# Reshaping a nanobody against a bacterial XRE family transcriptional regulator

Target, an XRE family transcriptional regulator: MTNERYTNVWDAIEGQPAEAGNMKLRSELMIALKQRIAQLELSQARAAQRLGVAQPRVSDLLRGKINLFGLDALANMAAAVGLRVDLSRCTHPHDA

Starting nanobody, numbered sequentially along its chain: QVQLQESGGGLVQAGGSLRLSCAASGSISNIYWMGWYRQAPGKQRELVAAIDTDGDTDYANSVKGRFTISRDNAANTVYLQMNSLKPEDTAVYYCNVTTGYYGSDDYQYWGQGTQVTVSS

The predicted pose of the binder on its target:
């Protein structure tokens, strides 16, 4: 974990009010988590075990219930499933 | 701290019904999900049913259509109505609640478990 970095979500919040930036960041982390769970082909039970959360928490995540997830909870979940940022490509700007 | 009081287990013939209850007390202001897991001998504990404060439910596929979860928020009590019971439903059933949902600390609390035995 310490050798890896998450996606460059800080660029996504630039130029927004703090509350709107927080919401956007949480939304992007939730999308990334859903994609990671699908990539790893985890059942909800296995995803819960991997994420260190109760299984219904995974259901809330997959249902997109953003108001139930704080940023620190999402960051911990991201770390648990190996979400990282590829520094060799940086997030500004990406090829079209 | 959350304390859970379970009741309603027992021995029943296949095709019969049981109703499980679980009342939560203590530091209950942050309870979000309430529900039931079960563990049969030689198997891993599995989610049976859960219900949140908004009434959204999750059921294991093996119990859909036979089990119904409901919740009395004023009494902080969750109920599992188990109909059309089968021998494969035999297990220890554990009440479970989760708290602290929005923040970084998701706590789970577990009941002591109640035995459900379905005879063929």
């Amino acid at each position: 974990m310490t050798n890896e970095r998450y996606t460059n979500v800080w660029d996504a919040i630039e130029g927004q009010p703090a509350e709107a930036g927080n919401m956007k960041l949480r939304s992007e982390l939730m999308i990334a988590l859903k994609q990671r769970i699908a990539q790893l082909e985890l059942s909800q039970a296995r995803a819960a075990q991997r994420l260190g959360v109760a299984q219904p928490r995974v259901s809330d995540l997959l249902r997109g219930k953003i108001n139930l997830f704080g940023l620190d909870a999402l960051a911990n979940m991201a770390a648990a499933v190996g979400l990282r940022v590829d520094l060799s490509r940086c997030t500004h700007p990406h090829d079209a | 701290q959350v304390q859970l009081q379970e009741s309603g287990g027992g021995l029943v013939q296949a095709g019969g019904s049981l109703r499980l209850s679980c009342a939560a007390s203590g530091s209950i202001s942050n309870i979000y999900w309430m529900g039931w897991y079960r563990q049969a001998p030689g198997k891993q504990r599995e989610l049976v049913a859960a219900i949140d404060t908004d009434g959204d439910t999750d059921y294991a596929n093996s119990v859909k259509g036979r089990f119904t979860i409901s919740r009395d928020n004023a009494a902080n009590t969750v109920y599992l109505q188990m109909n059309s019971l089968k021998p494969e439903d035999t297990a220890v059933y554990y009440c479970n609640v989760t708290t602290g949902y929005y923040g970084s600390d998701d706590y789970q609390y577990w009941g002591q478990g109640t035995q459900v035995t379905v005879s063929s």

The structures and binding outcomes described here are all computer predictions, and none has been measured.

## The binder's aromatic residues and their neighbors

The first candidate, Thr98Ile + Tyr101Pro, leaves predicted binding about the same. In the binder's CDR3, Tyr101 rests against target Arg57, Asp60 and Leu68 and hydrogen-bonds to Arg57 and Asp60, whereas proline makes no lasting contact. Ile98 reaches target Pro56, and binder Asp54 gains a salt bridge to target Lys65, which may compensate. The starting nanobody remains the parent sequence, the best design so far, on which each candidate is built.

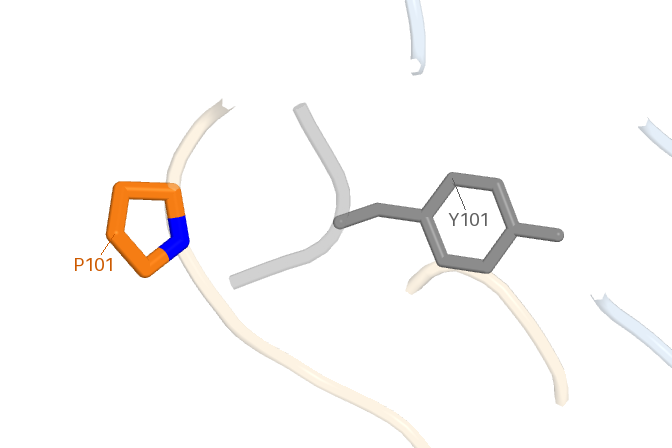
Tyr101Pro, with the old binder laid onto the new pose and no target residue near enough to draw; close-ups show old side chains in gray, new ones in orange and target residues in blue. Throughout, dashed lines are the polar contacts of just the one model drawn; only those that persist from model to model count as bonds in the text.

Ala50Tyr + Asp52Tyr, in CDR2, gives a predicted loss, with no reliable placement of the binder. Ala50 only grazes target Pro56, while Asp52 forms a salt bridge with target Lys65 despite lying near the like-charged Asp60. Two large rings may crowd this spot.

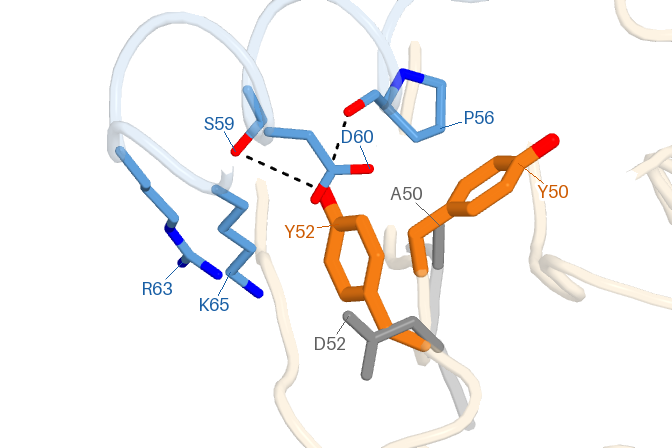
Ala50Tyr and Asp52Tyr with target Pro56, Ser59, Asp60, Arg63 and Lys65.

Trp33Pro + Tyr102His also brings a predicted loss and an uncertain pose. In the parent, CDR1's Trp33 covers target Pro56 and Asp60 and hydrogen-bonds to Asp60, and Tyr102 lies along target Asn67, Phe69 and Gly70. Proline has neither tryptophan's broad face nor its hydrogen-bond donor, making it a plausible but unisolated cause.

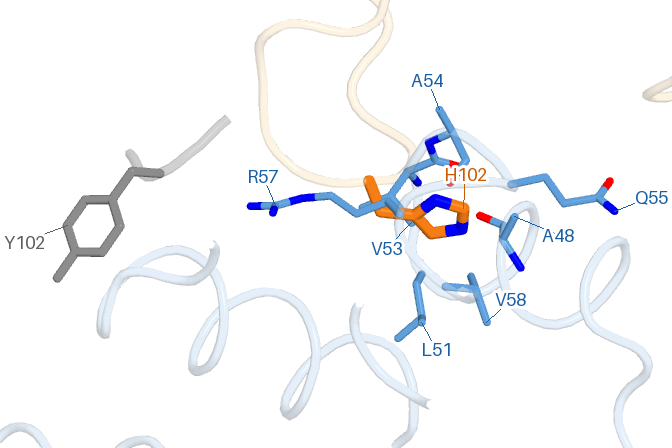
Tyr102His, laid onto the parent's pose, with target Ala48, Leu51, Val53, Ala54, Gln55, Arg57 and Val58.

With Tyr101Gln + Ser104Gly + Asp106Glu, the prediction hardly moves. Gln101 merely brushes target Arg57 and Leu68, and Gly104 gives up serine's hydrogen bonding to target Asp72. The longer Glu106 keeps the salt bridge to target Arg57 and also hydrogen-bonds to the backbone of Ala54, perhaps offsetting those losses.

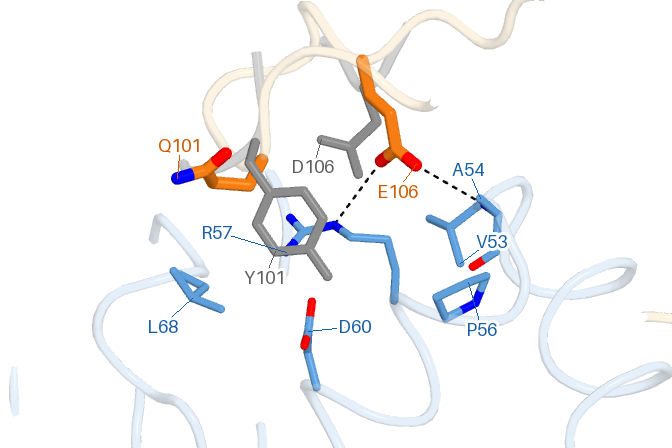
Tyr101Gln and Asp106Glu with target Val53, Ala54, Pro56, Arg57, Asp60 and Leu68.

Asp52Ser + Tyr101Phe + Ser104Asp is likewise neutral in the prediction. Ser52 and Asp104 have no persistent partner, and Phe101 only skims target Leu68, although binder Tyr102 picks up target Arg26. Losing the Lys65 salt bridge may be balanced by removing a negative charge beside target Asp60. Evidently the binder can do without Tyr101, and the parent sequence stands.

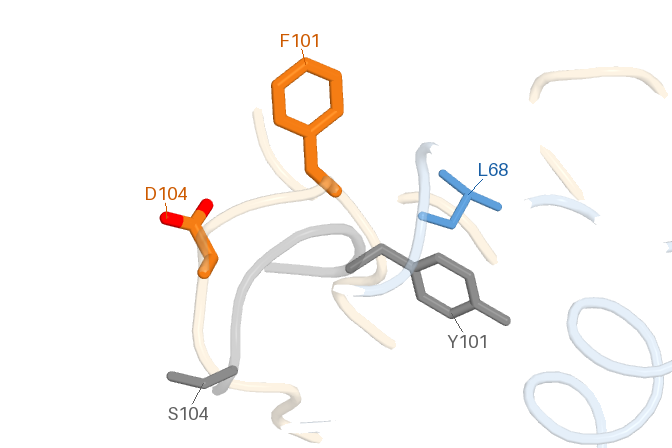
Tyr101Phe and Ser104Asp with target Leu68, the old binder laid onto the new pose.

## CDR2 facing target Arg63 and Lys65

Tyr32Phe + Asp58Tyr + Gln108Gly produces a predicted loss and no dependable complex. In the parent, Tyr32 leans on target Leu68 and Gln108 on target Ala54, while Asp58 hydrogen-bonds to target Ser59 and pairs with Arg63. A bulky, neutral ring may suit that polar site poorly, but any of the swaps could contribute.

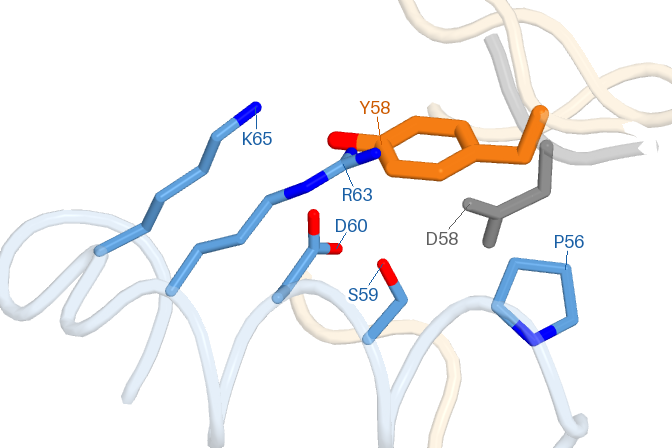
Asp58Tyr, laid onto the parent's pose, with target Pro56, Ser59, Asp60, Arg63 and Lys65.

A predicted loss also follows Asp56Met + Asp58Tyr, again without a settled pose. Binder Asp56 normally pairs with target Lys65, so this candidate removes the acids facing both Lys65 and Arg63. The result suggests that this positive patch favors negative charge opposite it.

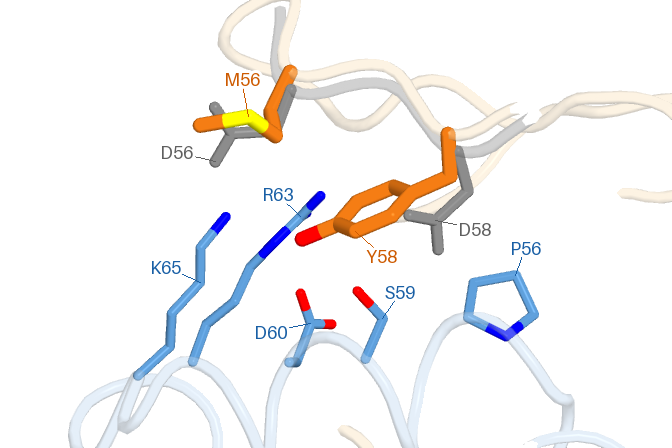
Asp56Met and Asp58Tyr, laid onto the parent's pose, with target Pro56, Ser59, Asp60, Arg63 and Lys65.

## CDR3 around target Arg57 and Leu68, and the acids on either side

Thr98Leu + Tyr101Ile yields a predicted gain and becomes the parent sequence. Where Thr98 scarcely reached target Ala54, Leu98 nestles against both Ala54 and Arg57, and Ile101 retains the contact with target Leu68. Burying more nonpolar surface may explain the gain, since even arginine offers a hydrocarbon stem to lie against. It comes although binder Asp58 lets go of target Ser59 and Arg63, and neither swap is tested alone.

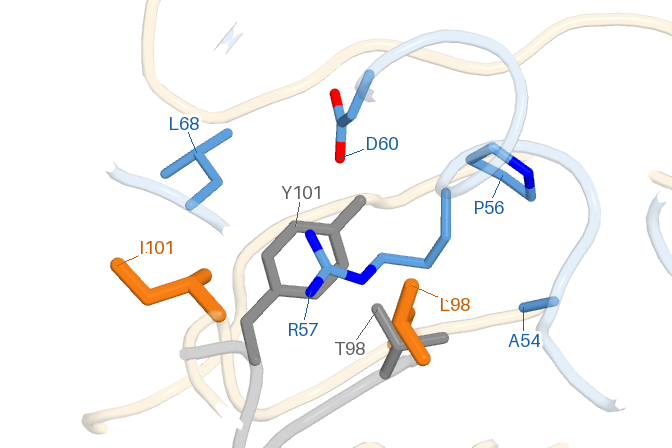
Thr98Leu and Tyr101Ile with target Ala54, Pro56, Arg57, Asp60 and Leu68.

Tyr102Gln + Asp106Gln + Gln108Leu causes a large predicted loss, leaving the pose unresolved. Tyr102 now spans target Asn67 through Gly70, Asp106 pairs with target Arg57, and Gln108 hardly touches the target. Glutamine replaces neither the ring nor the charge, so either absence could matter.

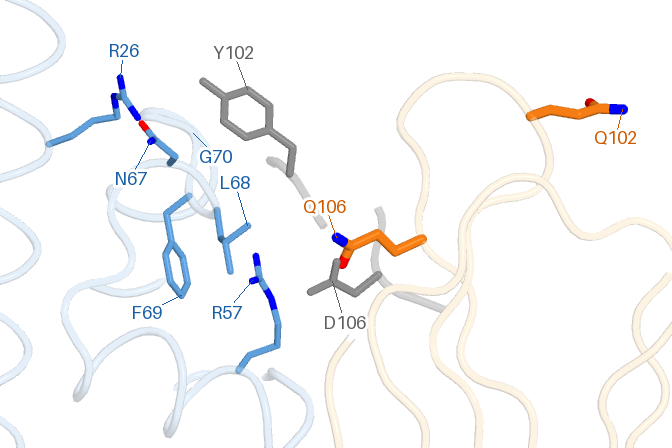
Tyr102Gln and Asp106Gln, laid onto the parent's pose, with target Arg26, Arg57, Asn67, Leu68, Phe69 and Gly70.

For Asp56Asn + Asp58Asn + Ile101Leu, the predicted loss is again large and the placement unreliable. The swaps look mild, but asparagine keeps aspartate's shape without its charge, so position 56 can no longer form a salt bridge with target Lys65. Neutralizing CDR2 seems a likelier cause than exchanging one hydrophobic side chain for another beside target Leu68.

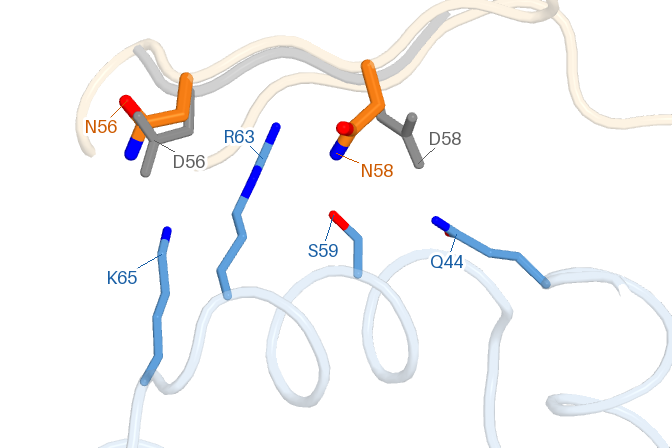
Asp56Asn and Asp58Asn, laid onto the parent's pose, with target Gln44, Ser59, Arg63 and Lys65.

Asp56Phe + Tyr102Phe + Asp106Leu suffers a steep predicted loss, with no trustworthy pose. Position 102 keeps its ring, but the binder's salt-bridge partners for target Lys65 and Arg57 at positions 56 and 106 both turn hydrophobic. Extra nonpolar surface is probably a poor substitute for charge there.

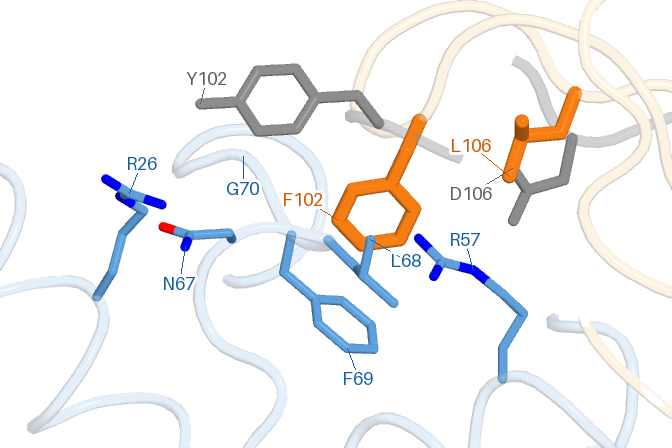
Tyr102Phe and Asp106Leu, laid onto the parent's pose, with target Arg26, Arg57, Asn67, Leu68, Phe69 and Gly70.

Asp58Asn + Ile101Asp results in another large predicted loss and an ill-defined complex. Aspartate would put a charge where Ile101 meets the hydrophobic target Leu68, which is likely costly. Asp58 only brushes target Gln44 and Ser59 in this parent, though its charge could still act at a distance.

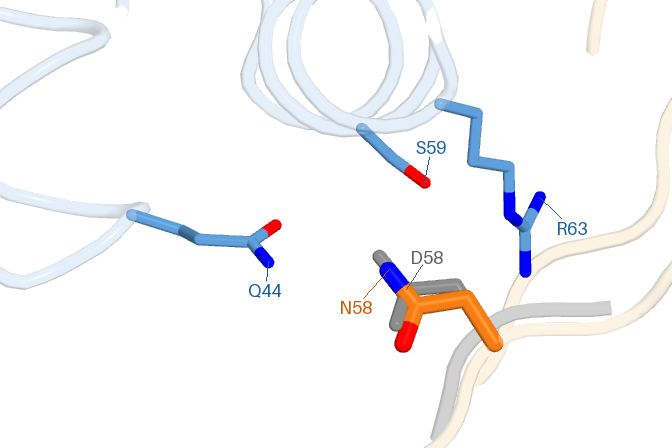
Asp58Asn, laid onto the parent's pose, with target Gln44, Ser59 and Arg63.

Tyr32Gly + Asp52Gln + Asp58Leu registers a predicted loss, and the binder finds no clear position. Glycine removes the ring lying against target Leu68, and CDR2 sheds negative charge near target Lys65 and Arg63. Because serine was tolerated at position 52, losing that charge alone may not explain the result.

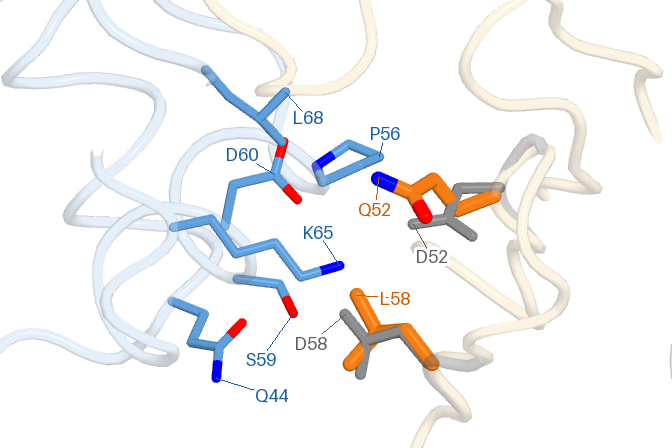
Asp52Gln and Asp58Leu, laid onto the parent's pose, with target Gln44, Pro56, Ser59, Asp60, Lys65 and Leu68.

Tyr102His + Asp106Glu delivers a predicted gain, and both swaps enter the parent sequence. His102 trades tyrosine's broad contact for a hydrogen bond to the backbone of target Asn67. Glu106 preserves the salt bridge with target Arg57 while reaching Val53 and the backbone of Ala54, and binder Ile101 now meets Arg57 too. Each swap appeared earlier without a gain, so their value may depend on the residues around them. The earlier loss with His102 now points more strongly to Trp33Pro.

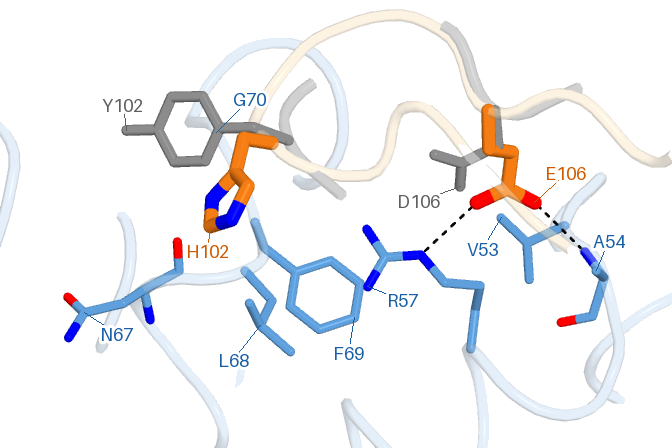
Tyr102His and Asp106Glu with target Val53, Ala54, Arg57, Asn67, Leu68, Phe69 and Gly70.

## The target helix from Gln55 to Arg63 and the loop at Phe69

Asp58Gln + Leu98Ser comes out as a predicted loss. Gln58 makes more contact than aspartate did, hydrogen-bonding to target Ser59 and the backbone of Pro56, but it carries no charge. The small, polar Ser98 loses leucine's hold on target Arg57 and only grazes Ala54. New hydrogen bonds apparently do not repay the lost packing, the lost charge, or both.

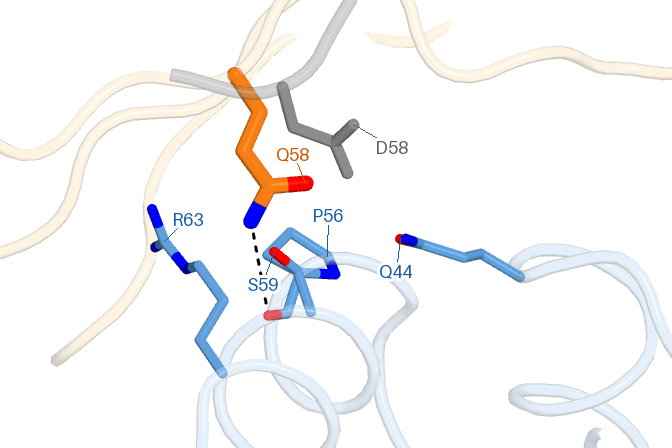
Asp58Gln with target Gln44, Pro56, Ser59 and Arg63.

Ile28Thr + Asp58Glu + Gly103Leu brings a large predicted gain and takes over as the parent sequence. Glu58 combines glutamine's reach with aspartate's charge, hydrogen-bonding to target Ser59 and restoring the salt bridge with Arg63. Gly103 had only skimmed target Gly70, whereas Leu103 settles against target Arg57 and Phe69 and forms a backbone-to-backbone hydrogen bond with Leu68. Binder Tyr32 also gains contact with target Arg57 and a hydrogen bond to Asp60, while Leu98 and Ile101 no longer lie against Arg57 and Glu106 loses its bond to Ala54. Position 28 stays out of contact, so Glu58 and Leu103 are the likelier contributors, though neither is isolated.

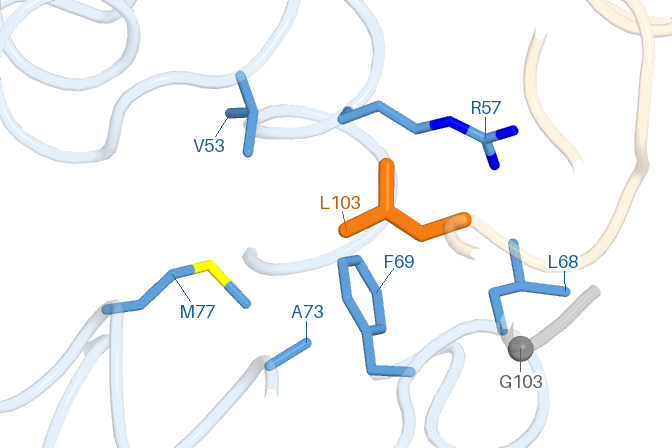
Gly103Leu with target Val53, Arg57, Leu68, Phe69, Ala73 and Met77, the old binder laid onto the new pose.

Trp33Met + Leu103Asp incurs a large predicted loss. Met33 still touches target Pro56 but gives up tryptophan's contact with Ser59 and its hydrogen bond to Asp60, and binder Tyr32 loses Asp60 as well. Asp103 withdraws from target Arg57, Leu68 and Phe69 and just brushes Ala73. Despite the nearby arginine, this site appears to prefer a hydrophobic side chain, although the two swaps cannot be separated.

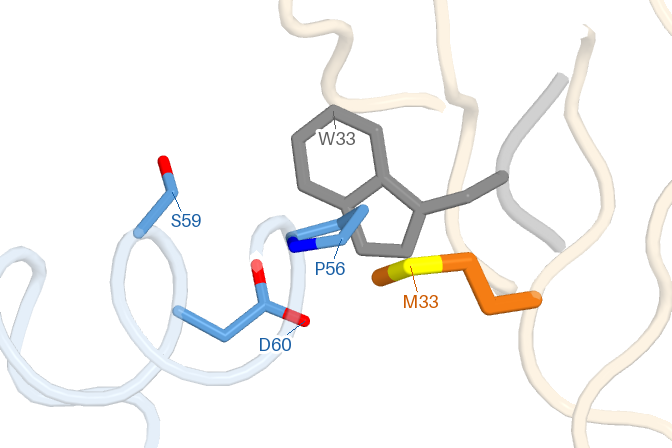
Trp33Met with target Pro56, Ser59 and Asp60.

## The whole interface

The best design carries Ile28Thr + Asp58Glu + Thr98Leu + Tyr101Ile + Tyr102His + Gly103Leu + Asp106Glu. It shows a large predicted gain over the starting nanobody, and its interface is modelled with confidence.

Final sequence: QVQLQESGGGLVQAGGSLRLSCAASGSTSNIYWMGWYRQAPGKQRELVAAIDTDGDTEYANSVKGRFTISRDNAANTVYLQMNSLKPEDTAVYYCNVLTGIHLSDEYQYWGQGTQVTVSS

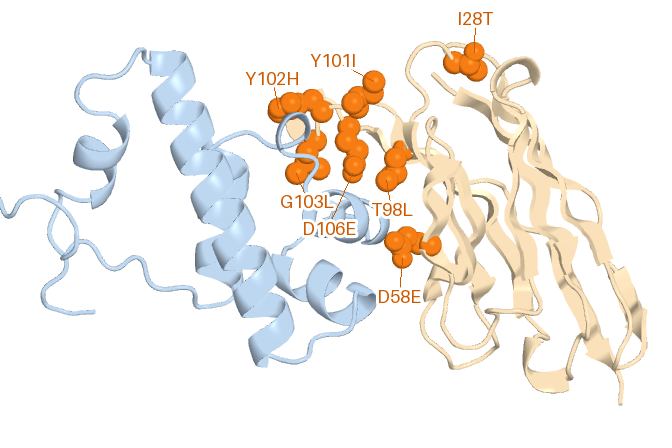
The final complex, with the target in pale blue, the binder in pale orange and the side chains that differ from the start as orange spheres.

The predictions favor aromatic hydrogen-bond donors at binder positions 32 and 33, where tyrosine and tryptophan both engage target Asp60. They also favor acids opposite the target's positive charges: Asp56 for Arg63 and Lys65, Glu58 for Arg63 and neighboring Ser59, and Glu106 for Arg57. In CDR3, the preferred side chains are aliphatic at 98, 101 and 103, with leucine against target Ala54 and Pro56, isoleucine against Leu68, and leucine against Arg57 and Phe69. His102 fits between them, beside target Leu68 and Phe69.

Binder positions 101 and 104, and position 52 when given serine, show some tolerance. The predictions argue against neutralizing positions 56, 58 or 106, replacing Trp33, crowding positions 50 and 52 with large rings, or placing aspartate at 101 or 103. Since every candidate combines several swaps, these preferences are inferences from patterns across them.